# Nanobody design against an SIS domain-containing protein

Target, an SIS domain-containing protein from unclassified Elusimicrobiota: MSNVDKNVFIKDYFGNIKSVLDNIPIEKVVSVISLLEESYQDKRQIFIAGNGGSASTASHMANDFMMGVAKKRDRGFKAISLSDSNSIITAVANDNSYEEIFSAQLVELGNKDDILIVFSGSGNSPNIVRVVEMAKKIKIKTIAFLGRNGGDVGKIADLCIVVPAEDYGPIEDIHLIFDHLITSYFLKTTIK

Starting nanobody, numbered sequentially along the chain: QVQLQESGGGLEQAGDSLRLSCAASGLTFSKYDMGWFRQAPGKEREFVAYILASKNMTYYTNSVKGRFTISRDNAKNTVYLQMNSLKPEDTAVYYCARDRPRSGSTPFDDLLYWGQGTQVTVSS

Predicted complex (target, then binder):
């Protein structure tokens, strides 16, 4: 890998993104949008979780769904990122376990037929697996944006979109594209 | 085969207390998350309480928080539900449940193993 040509590297990265996008199953994205349309009409809560870069994406999507959608509609989504409270996360991790940092919040806040959205490149992070398992037990509907082979989360979430890439950079790029794609849909299609 | 046997149900007055027990057969009881669910006549079975294998962390449905306490005794392979301040709406068949192994990286298996159930009836 010495003497890597920067032009080739850049073109290959962009080419990979284009290829991955070409292989995203549009019908699954339509299914996600349809579920979110129902949840918006029914005024359901939307909980969003992720780790690391996906924690940032969870916070970003929560803001886009709540404040962004409200710019063009009479209200935003009731969107809450479970990745946002350092005090809650550190309390649960210290007093119980890091595996439970999202599940503990979901049980306190969530109701039947609410939505859980998770972002996980591997689909195997224990705290993400645990929160999806808890959502199933309390009948919260699950949407998972994943990568690689979808991992354990891919086997249990109600709706999954598995980004067909191995590297987390491209996976997370596409995950943020989904946030903006969905938000743009709700901004450009008014229910009024 | 895993077998779960609930006991301790009965007829109570509103405001009374009752303790349910669930004896589990099988090795490695301590590795499983355990729970209680209930089903009133004509209704879906609903989540009541859950206790994790690790650190005995507990979860409760909102309608029982502060009134019910789940606990486990790994030496006796038993899970308990202490039900205080009973209300008529707590009337149901209560089922003990075992979840999948915590330490497994097995394929998805959300099948809960259920006991036969024990009736709790609360009169006003």
């Amino acid at each position: 890998m010495s003497n890597v040509d920067k032009n080739v590297f850049i073109k290959d990265y962009f080419g990979n993104i284009k290829s991955v996008l070409d292989n995203i199953p549009i019908e699954k994205v339509v299914s996600v949008i349809s579920l979110l349309e129902e949840s918006y009409q029914d005024k359901r809560q939307i909980f969003i979780a992720g780790n690391g870069g996906s924690a940032s994406t969870a916070s970003h999507m929560a803001n886009d769904f709540m404040m962004g959608v409200a710019k063009k509609r009479d209200r935003g989504f009731k969107a809450i990122s479970l990745s946002d409270s350092n005090s809650i996360i550190t309390a649960v991790a210290n007093d119980n376990s890091y595996e439970e940092i999202f599940s503990a919040q979901l049980v306190e806040l969530g109701n039947k037929d609410d939505i859980l959205i998770v972002f996980s490149g591997s689909g195997n992070s224990p705290n993400i697996v645990r929160v999806v398992e808890m959502a199933k037990k309390i009948k919260i509907k699950t949407i998972a944006f994943l990568g690689r082979n979808g991992g354990d989360v891919g086997k249990i979430a109600d709706l999954c979109i598995v980004v067909p890439a191995e590297d987390y950079g491209p996976i997370e790029d596409i995950h943020l594209i989904f946030d903006h794609l969905i938000t743009s849909y709700f901004l450009k299609t008014t229910i009024k | 085969q895993v077998q779960l046997q609930e006991s301790g149900g009965g007829l109570e007055q509103a405001g009374d207390s009752l303790r349910l027990s669930c004896a589990a057969s099988g090795l490695t009881f301590s590795k499983y998350d355990m729970g209680w669910f209930r089903q009133a006549p004509g209704k879906e079975r609903e989540f009541v309480a859950y206790i994790l294998a690790s650190k005995n962390m507990t979860y409760y449905t909102n309608s029982v928080k502060g009134r019910f306490t789940i606990s486990r005794d790994n030496a006796k392979n038993t899970v308990y539900l202490q039900m205080n301040s009973l209300k008529p709406e707590d009337t149901a068949v209560y089922y003990c449940a075992r979840d999948r192994p915590r330490s497994g990286s097995t394929p998805f298996d959300d099948l809960l193993y259920w006991g036969q159930g024990t009736q709790v009836t609360v009169s006003s």

All structures here are computed rather than measured, so every effect on binding is a prediction.

## Trial 1

What does Y50→G/F108→L do, when the binder's Y50 (CDR2) rests against target K137 and its F108 (CDR3) against target K136, K155 and I156?

The pair is predicted to be deleterious, and the starting design remains the current lead. No reliable placement emerges, perhaps because both smaller residues give up aromatic packing surface.

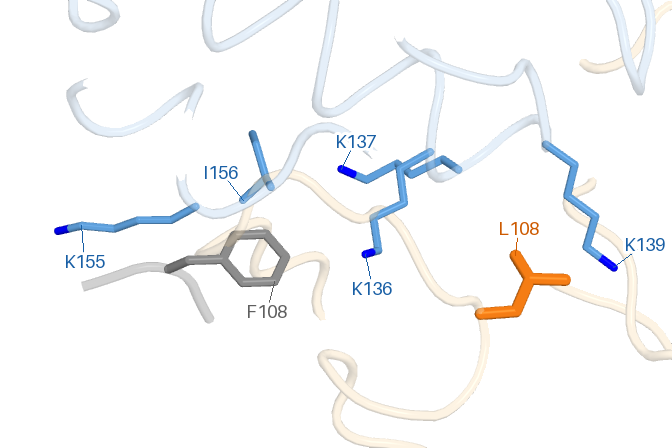
F108→L overlaid on the earlier pose near target K136, K155 and I156, with the old side chain gray, the new orange and target residues blue. The close-ups each come from a single predicted structure, whose polar contacts are dashed; some don't hold up in repeat predictions, and the text doesn't count them.

## Trial 2

CDR3's D99 and R102 form salt bridges with target K137 and E99, respectively, while D110 has no stable partner. How does D99→G/R102→V/D110→F fare?

It is a predicted loss, with no dependable binding geometry. Removing the charge pairs may contribute, as may glycine's flexibility.

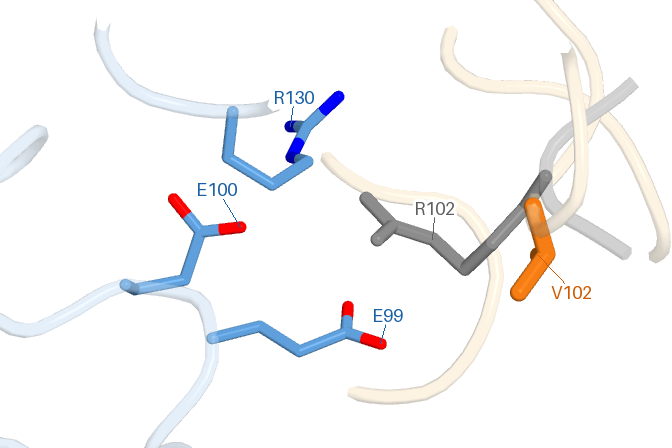
R102→V overlaid on the earlier pose near target E99, E100 and R130.

## Trial 3

What follows from D33→T/Y50→W/T106→Y? D33 (CDR1) pairs with target R130, Y50 lies against target K137, and T106 (CDR3) makes no lasting contact.

The variant is less likely to bind, by the model, and its placement is uncertain. Threonine cannot keep the salt bridge, but no single replacement can be blamed.

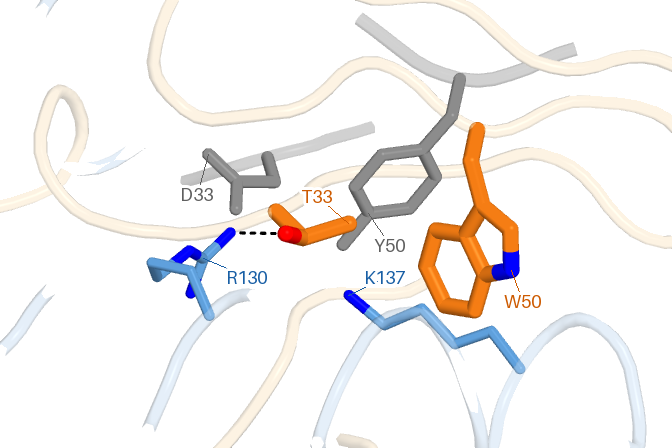
Y50→W and D33→T beside target R130 and K137.

## Trial 4

Does L111→R matter, at a CDR3 position with no consistent target contact?

It is predicted to be beneficial and becomes the current lead. R111 finds no partner either, although binder Y59 now leans against target E100. The contacts leave the gain largely unexplained.

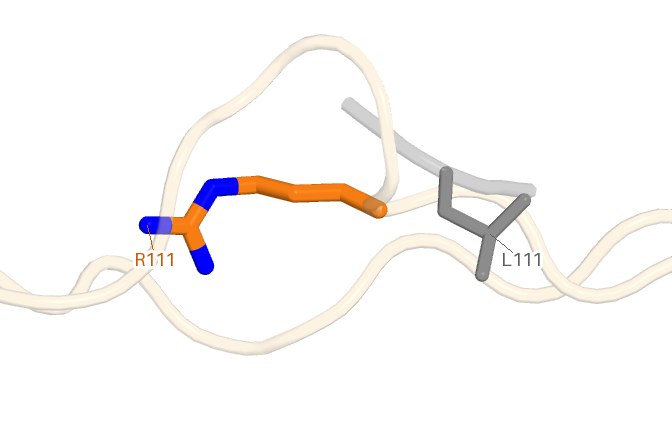
L111→R, with no target residue near enough to draw.

## Trial 5

CDR2's L52 sits against target E100. What happens with L52→R?

The result is a large predicted loss, without a credible docked structure. Arginine could pair with glutamate, but target R130 is also nearby, so repulsion or crowding may prevail.

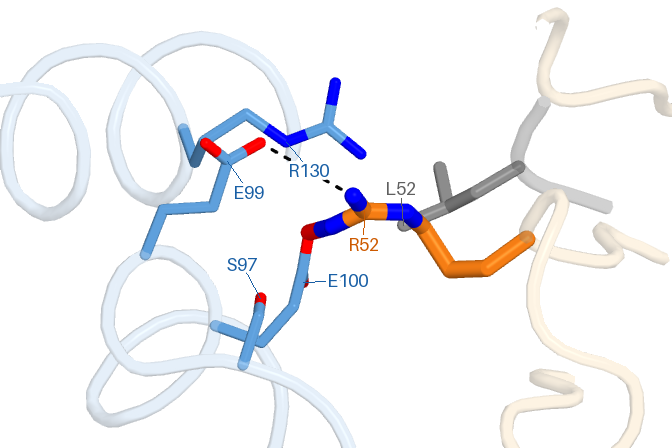
L52→R among target S97, E99, E100 and R130.

## Trial 6

How does D33→R/D109→H turn out, given that D33 bridges to target R130 and D109 (CDR3) only grazes target K136?

It is predicted to be strongly deleterious, and the model cannot settle on a complex. Turning an attraction to R130 into a repulsion is a plausible cause, though histidine's part is unknown.

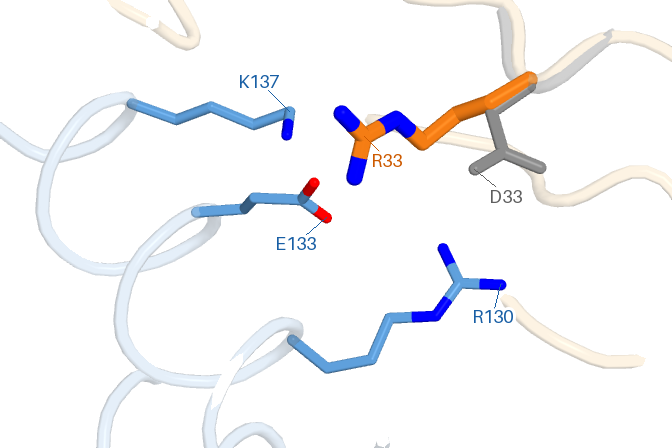
D33→R overlaid on the earlier pose near target R130, E133 and K137.

## Trial 7

Y50 lies against target K137, D99 pairs with that lysine, and R100 (CDR3) by now has no regular partner. What comes of Y50→E/D99→Q/R100→Q?

A large predicted gain makes this the current lead. E50 forms salt bridges with target R130 and K137, while Q99 hydrogen-bonds to K137 and Q100 stays free. Binder D33 loses R130, but R102 pairs with target E133 and D110 meets target I156. An acid between these basic residues plausibly helps, though the credit is shared.

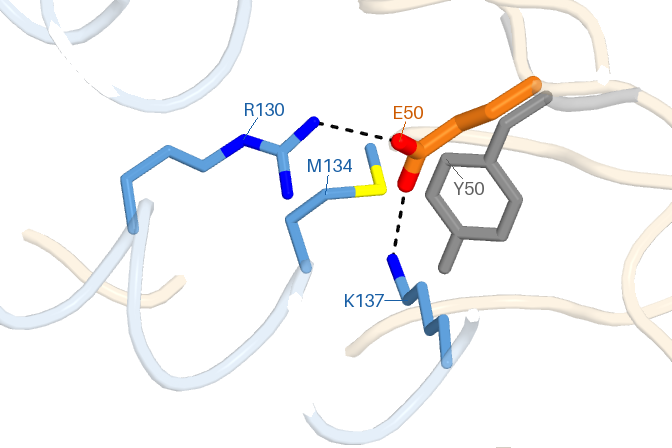
Y50→E beside target R130, M134 and K137.

## Trial 8

What is the effect of L52→K/Y59→M/F108→R? L52 touches target E100, and Y59 (CDR2) hydrogen-bonds to E100 while covering target S103, A104, V107 and M134. F108 now contacts target V129, D152 and I156.

The variant is much less likely to bind, by the model, and has no trustworthy placement. Methionine lacks tyrosine's ring and hydroxyl, and the new charges may suit these packing sites poorly.

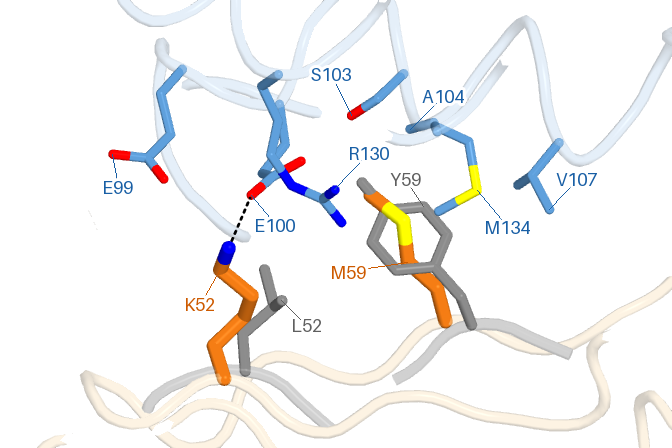
Y59→M and L52→K near target E100, V107, R130 and M134.

## Trial 9

E50 pairs with target R130 and K137, M57 (CDR2) rests against target N96 and E100, and Q99 hydrogen-bonds to K137. Where does E50→Y/M57→F/Q99→D lead?

It brings a large predicted loss. Y50, D99 and D33 recover their original contacts, and F57 touches target N96 and A104 but leaves E100. Binder F37, Y59 and F108 lose packing with target K137, E100 and D152, respectively. Either the reversions or the rigid ring at 57 could be responsible.

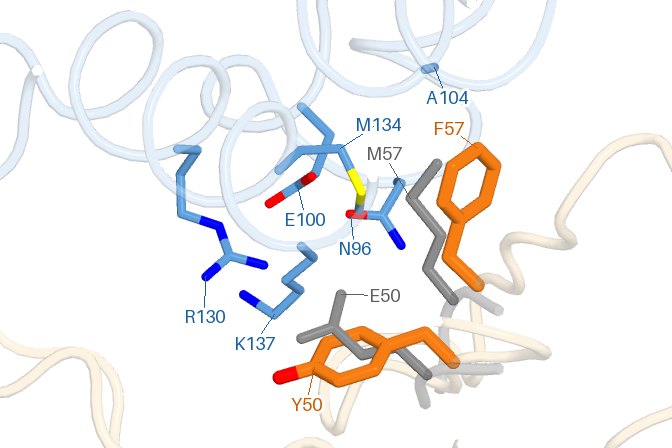
M57→F and E50→Y near target N96, A104, R130 and K137.

## Trial 10

How does L52→I/R102→L/L112→S compare? L52 contacts target E100, and L112 (CDR3) brushes target K137. R102 lies along target V129 and pairs with E133, close to the like-charged R130.

The combination is predicted to be strongly deleterious. I52 and L102 make only glancing contacts, S112 has no steady one, and binder F37, F108 and D110 lose packing. Leucine removes the repulsion at 102 but also the salt bridge, and the interface seems to loosen.

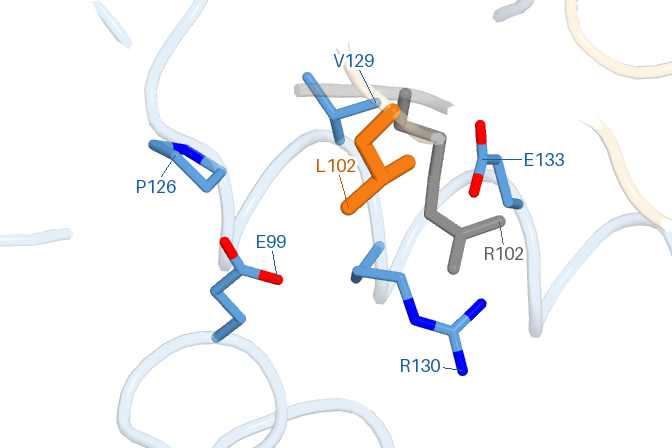
R102→L near target V129, R130 and E133.

## Trial 11

E50 bridges to target R130 and K137, while K55 (CDR2) touches target N96 and hydrogen-bonds to its backbone. What does E50→W/K55→D do?

The variant is much more likely to bind, by the model, and becomes the current lead. W50 lies against K137, D55 hydrogen-bonds to N96, and binder D33 regains R130. Binder R102 trades target E133 for D152 and escapes R130's like charge, though Y59 loses its packing against target E100.

Tryptophan may cover the lysine's hydrocarbon stem well, but its effect cannot be separated from D55's. W50 also appeared in trial 3's predicted loss, so the accompanying residues seem to matter.

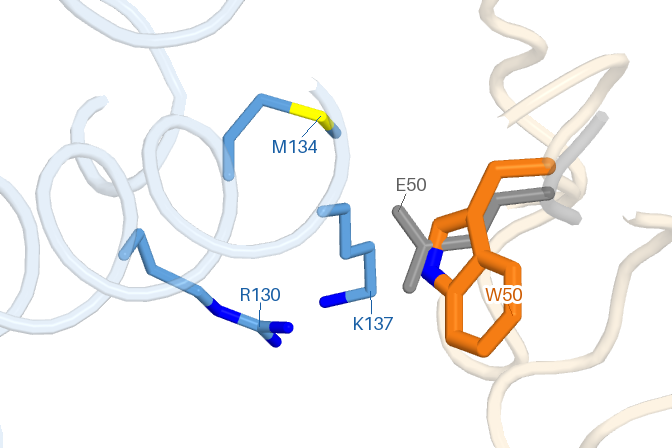
E50→W beside target R130, M134 and K137.

## Trial 12

R102 contacts target V129 and pairs with D152, while D110 pairs with target K136 and touches I156. How is R102→Y/D110→Y received?

A large predicted loss follows, with no convincing complex. Neutral rings cannot maintain either salt bridge, a likely reason.

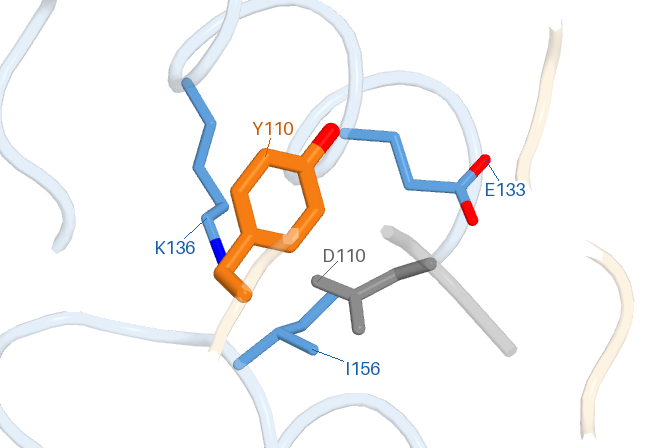
D110→Y overlaid on the earlier pose near target E133, K136 and I156.

## Trial 13

What about L52→G, at the binder position resting against target E100?

It is predicted to be strongly deleterious. Glycine holds no contact and the nanobody shifts, separating R102 from target D152 and F108 from target V129. Leucine's bulk probably helps seat the whole interface.

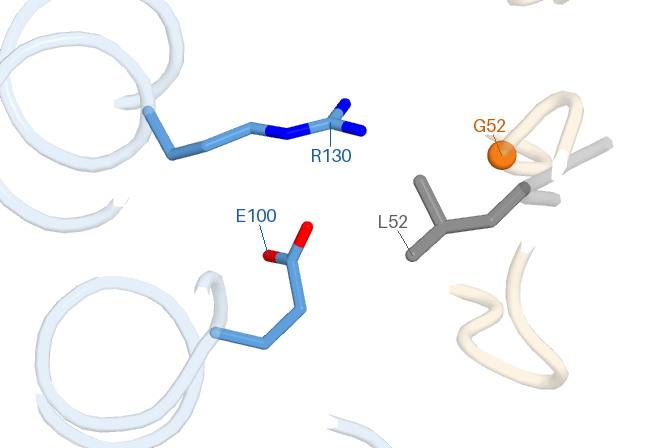
L52→G near target E100 and R130.

## Trial 14

M57 lies against target N96 and E100. What changes with M57→H?

This is a predicted loss. H57 touches and hydrogen-bonds to N96 but leaves E100, which binder Y59 picks up, and binder D110 loses its salt bridge with target K136. Flexible methionine may span this site better than a ring, consistent with trial 9.

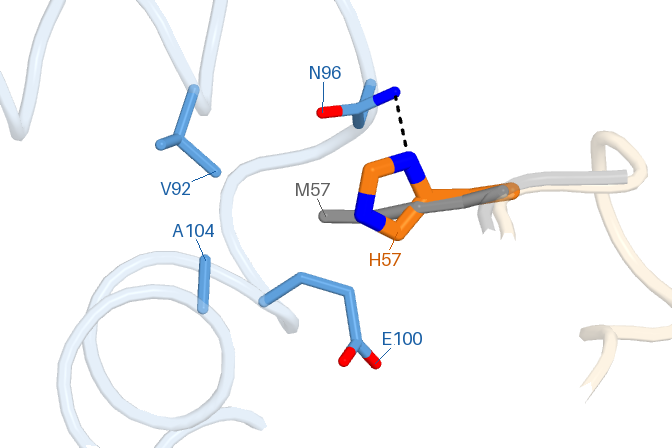
M57→H among target V92, N96, E100 and A104.

## Trial 15

D55 hydrogen-bonds to target N96, Y59 bonds to target E100 and covers the surface around V107, and P101 (CDR3) skims target R130. How does D55→E/Y59→E/P101→N perform?

The variant is far less likely to bind, by the model, and cannot be placed reliably. E59 would bring negative charge to a largely nonpolar patch beside E100, though the other replacements may contribute.

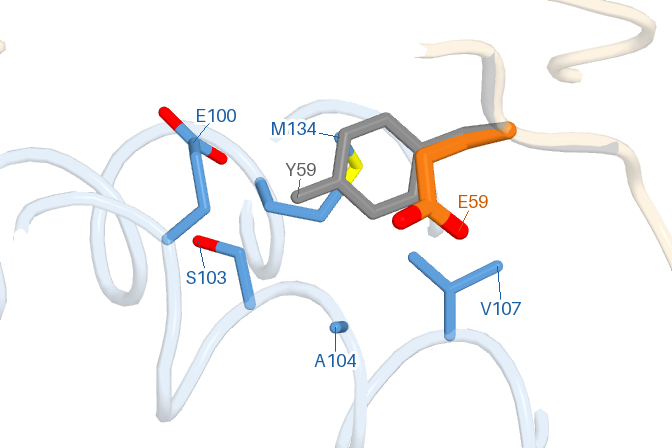
Y59→E overlaid on the earlier pose near target E100, S103, A104, V107 and M134.

## Trial 16

What results from F108→L/L112→S, with F108 against target V129, D152 and I156, and L112 just reaching target K137?

The predicted loss is large, and the binding geometry is unresolved. As in trial 1, leucine may fill the phenylalanine site poorly, but it is never tested alone.

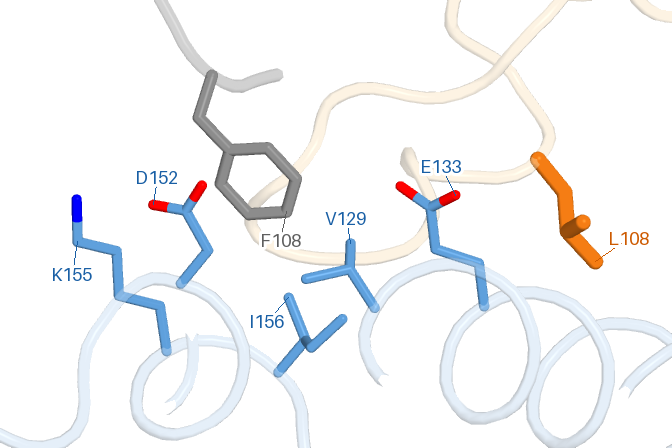
F108→L overlaid on the earlier pose near target V129, D152 and I156.

## What the predictions favor

The best design comes from trial 11 and carries Y50→W/K55→D/D99→Q/R100→Q/L111→R. It has a confidently modeled interface and is much more likely to bind than the start, by the model.

Final nanobody: QVQLQESGGGLEQAGDSLRLSCAASGLTFSKYDMGWFRQAPGKEREFVAWILASDNMTYYTNSVKGRFTISRDNAKNTVYLQMNSLKPEDTAVYYCARQQPRSGSTPFDDRLYWGQGTQVTVSS

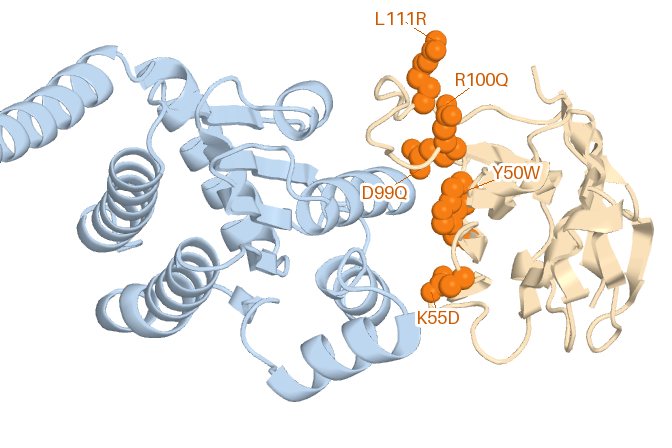
The final complex, with the target pale blue, the binder pale orange and side chains differing from the start as orange spheres.

The predictions favor aromatic cover over the target's helices: binder Y59 across V107 and M134, F108 against V129 and I156, and W50 with framework F37 and F47 around K137. Glutamate also serves at position 50. Near target N96 and E100, they favor aliphatic L52 and flexible M57, with hydrogen bonds from D55 and Y59. Binder Q99 supplies another to target K137.

Complementary charges surround this packing. Binder D33 pairs with target R130, R102 with D152, and D110 with K136. In the framework, E44 pairs with target K112 and K139, and K65 with target E108.

The clearest things to avoid, from single replacements, are arginine or glycine at binder position 52 and histidine at 57. Combined replacements also argue, less directly, against removing the rings at 59 and 108 or the charges at 33, 102 and 110.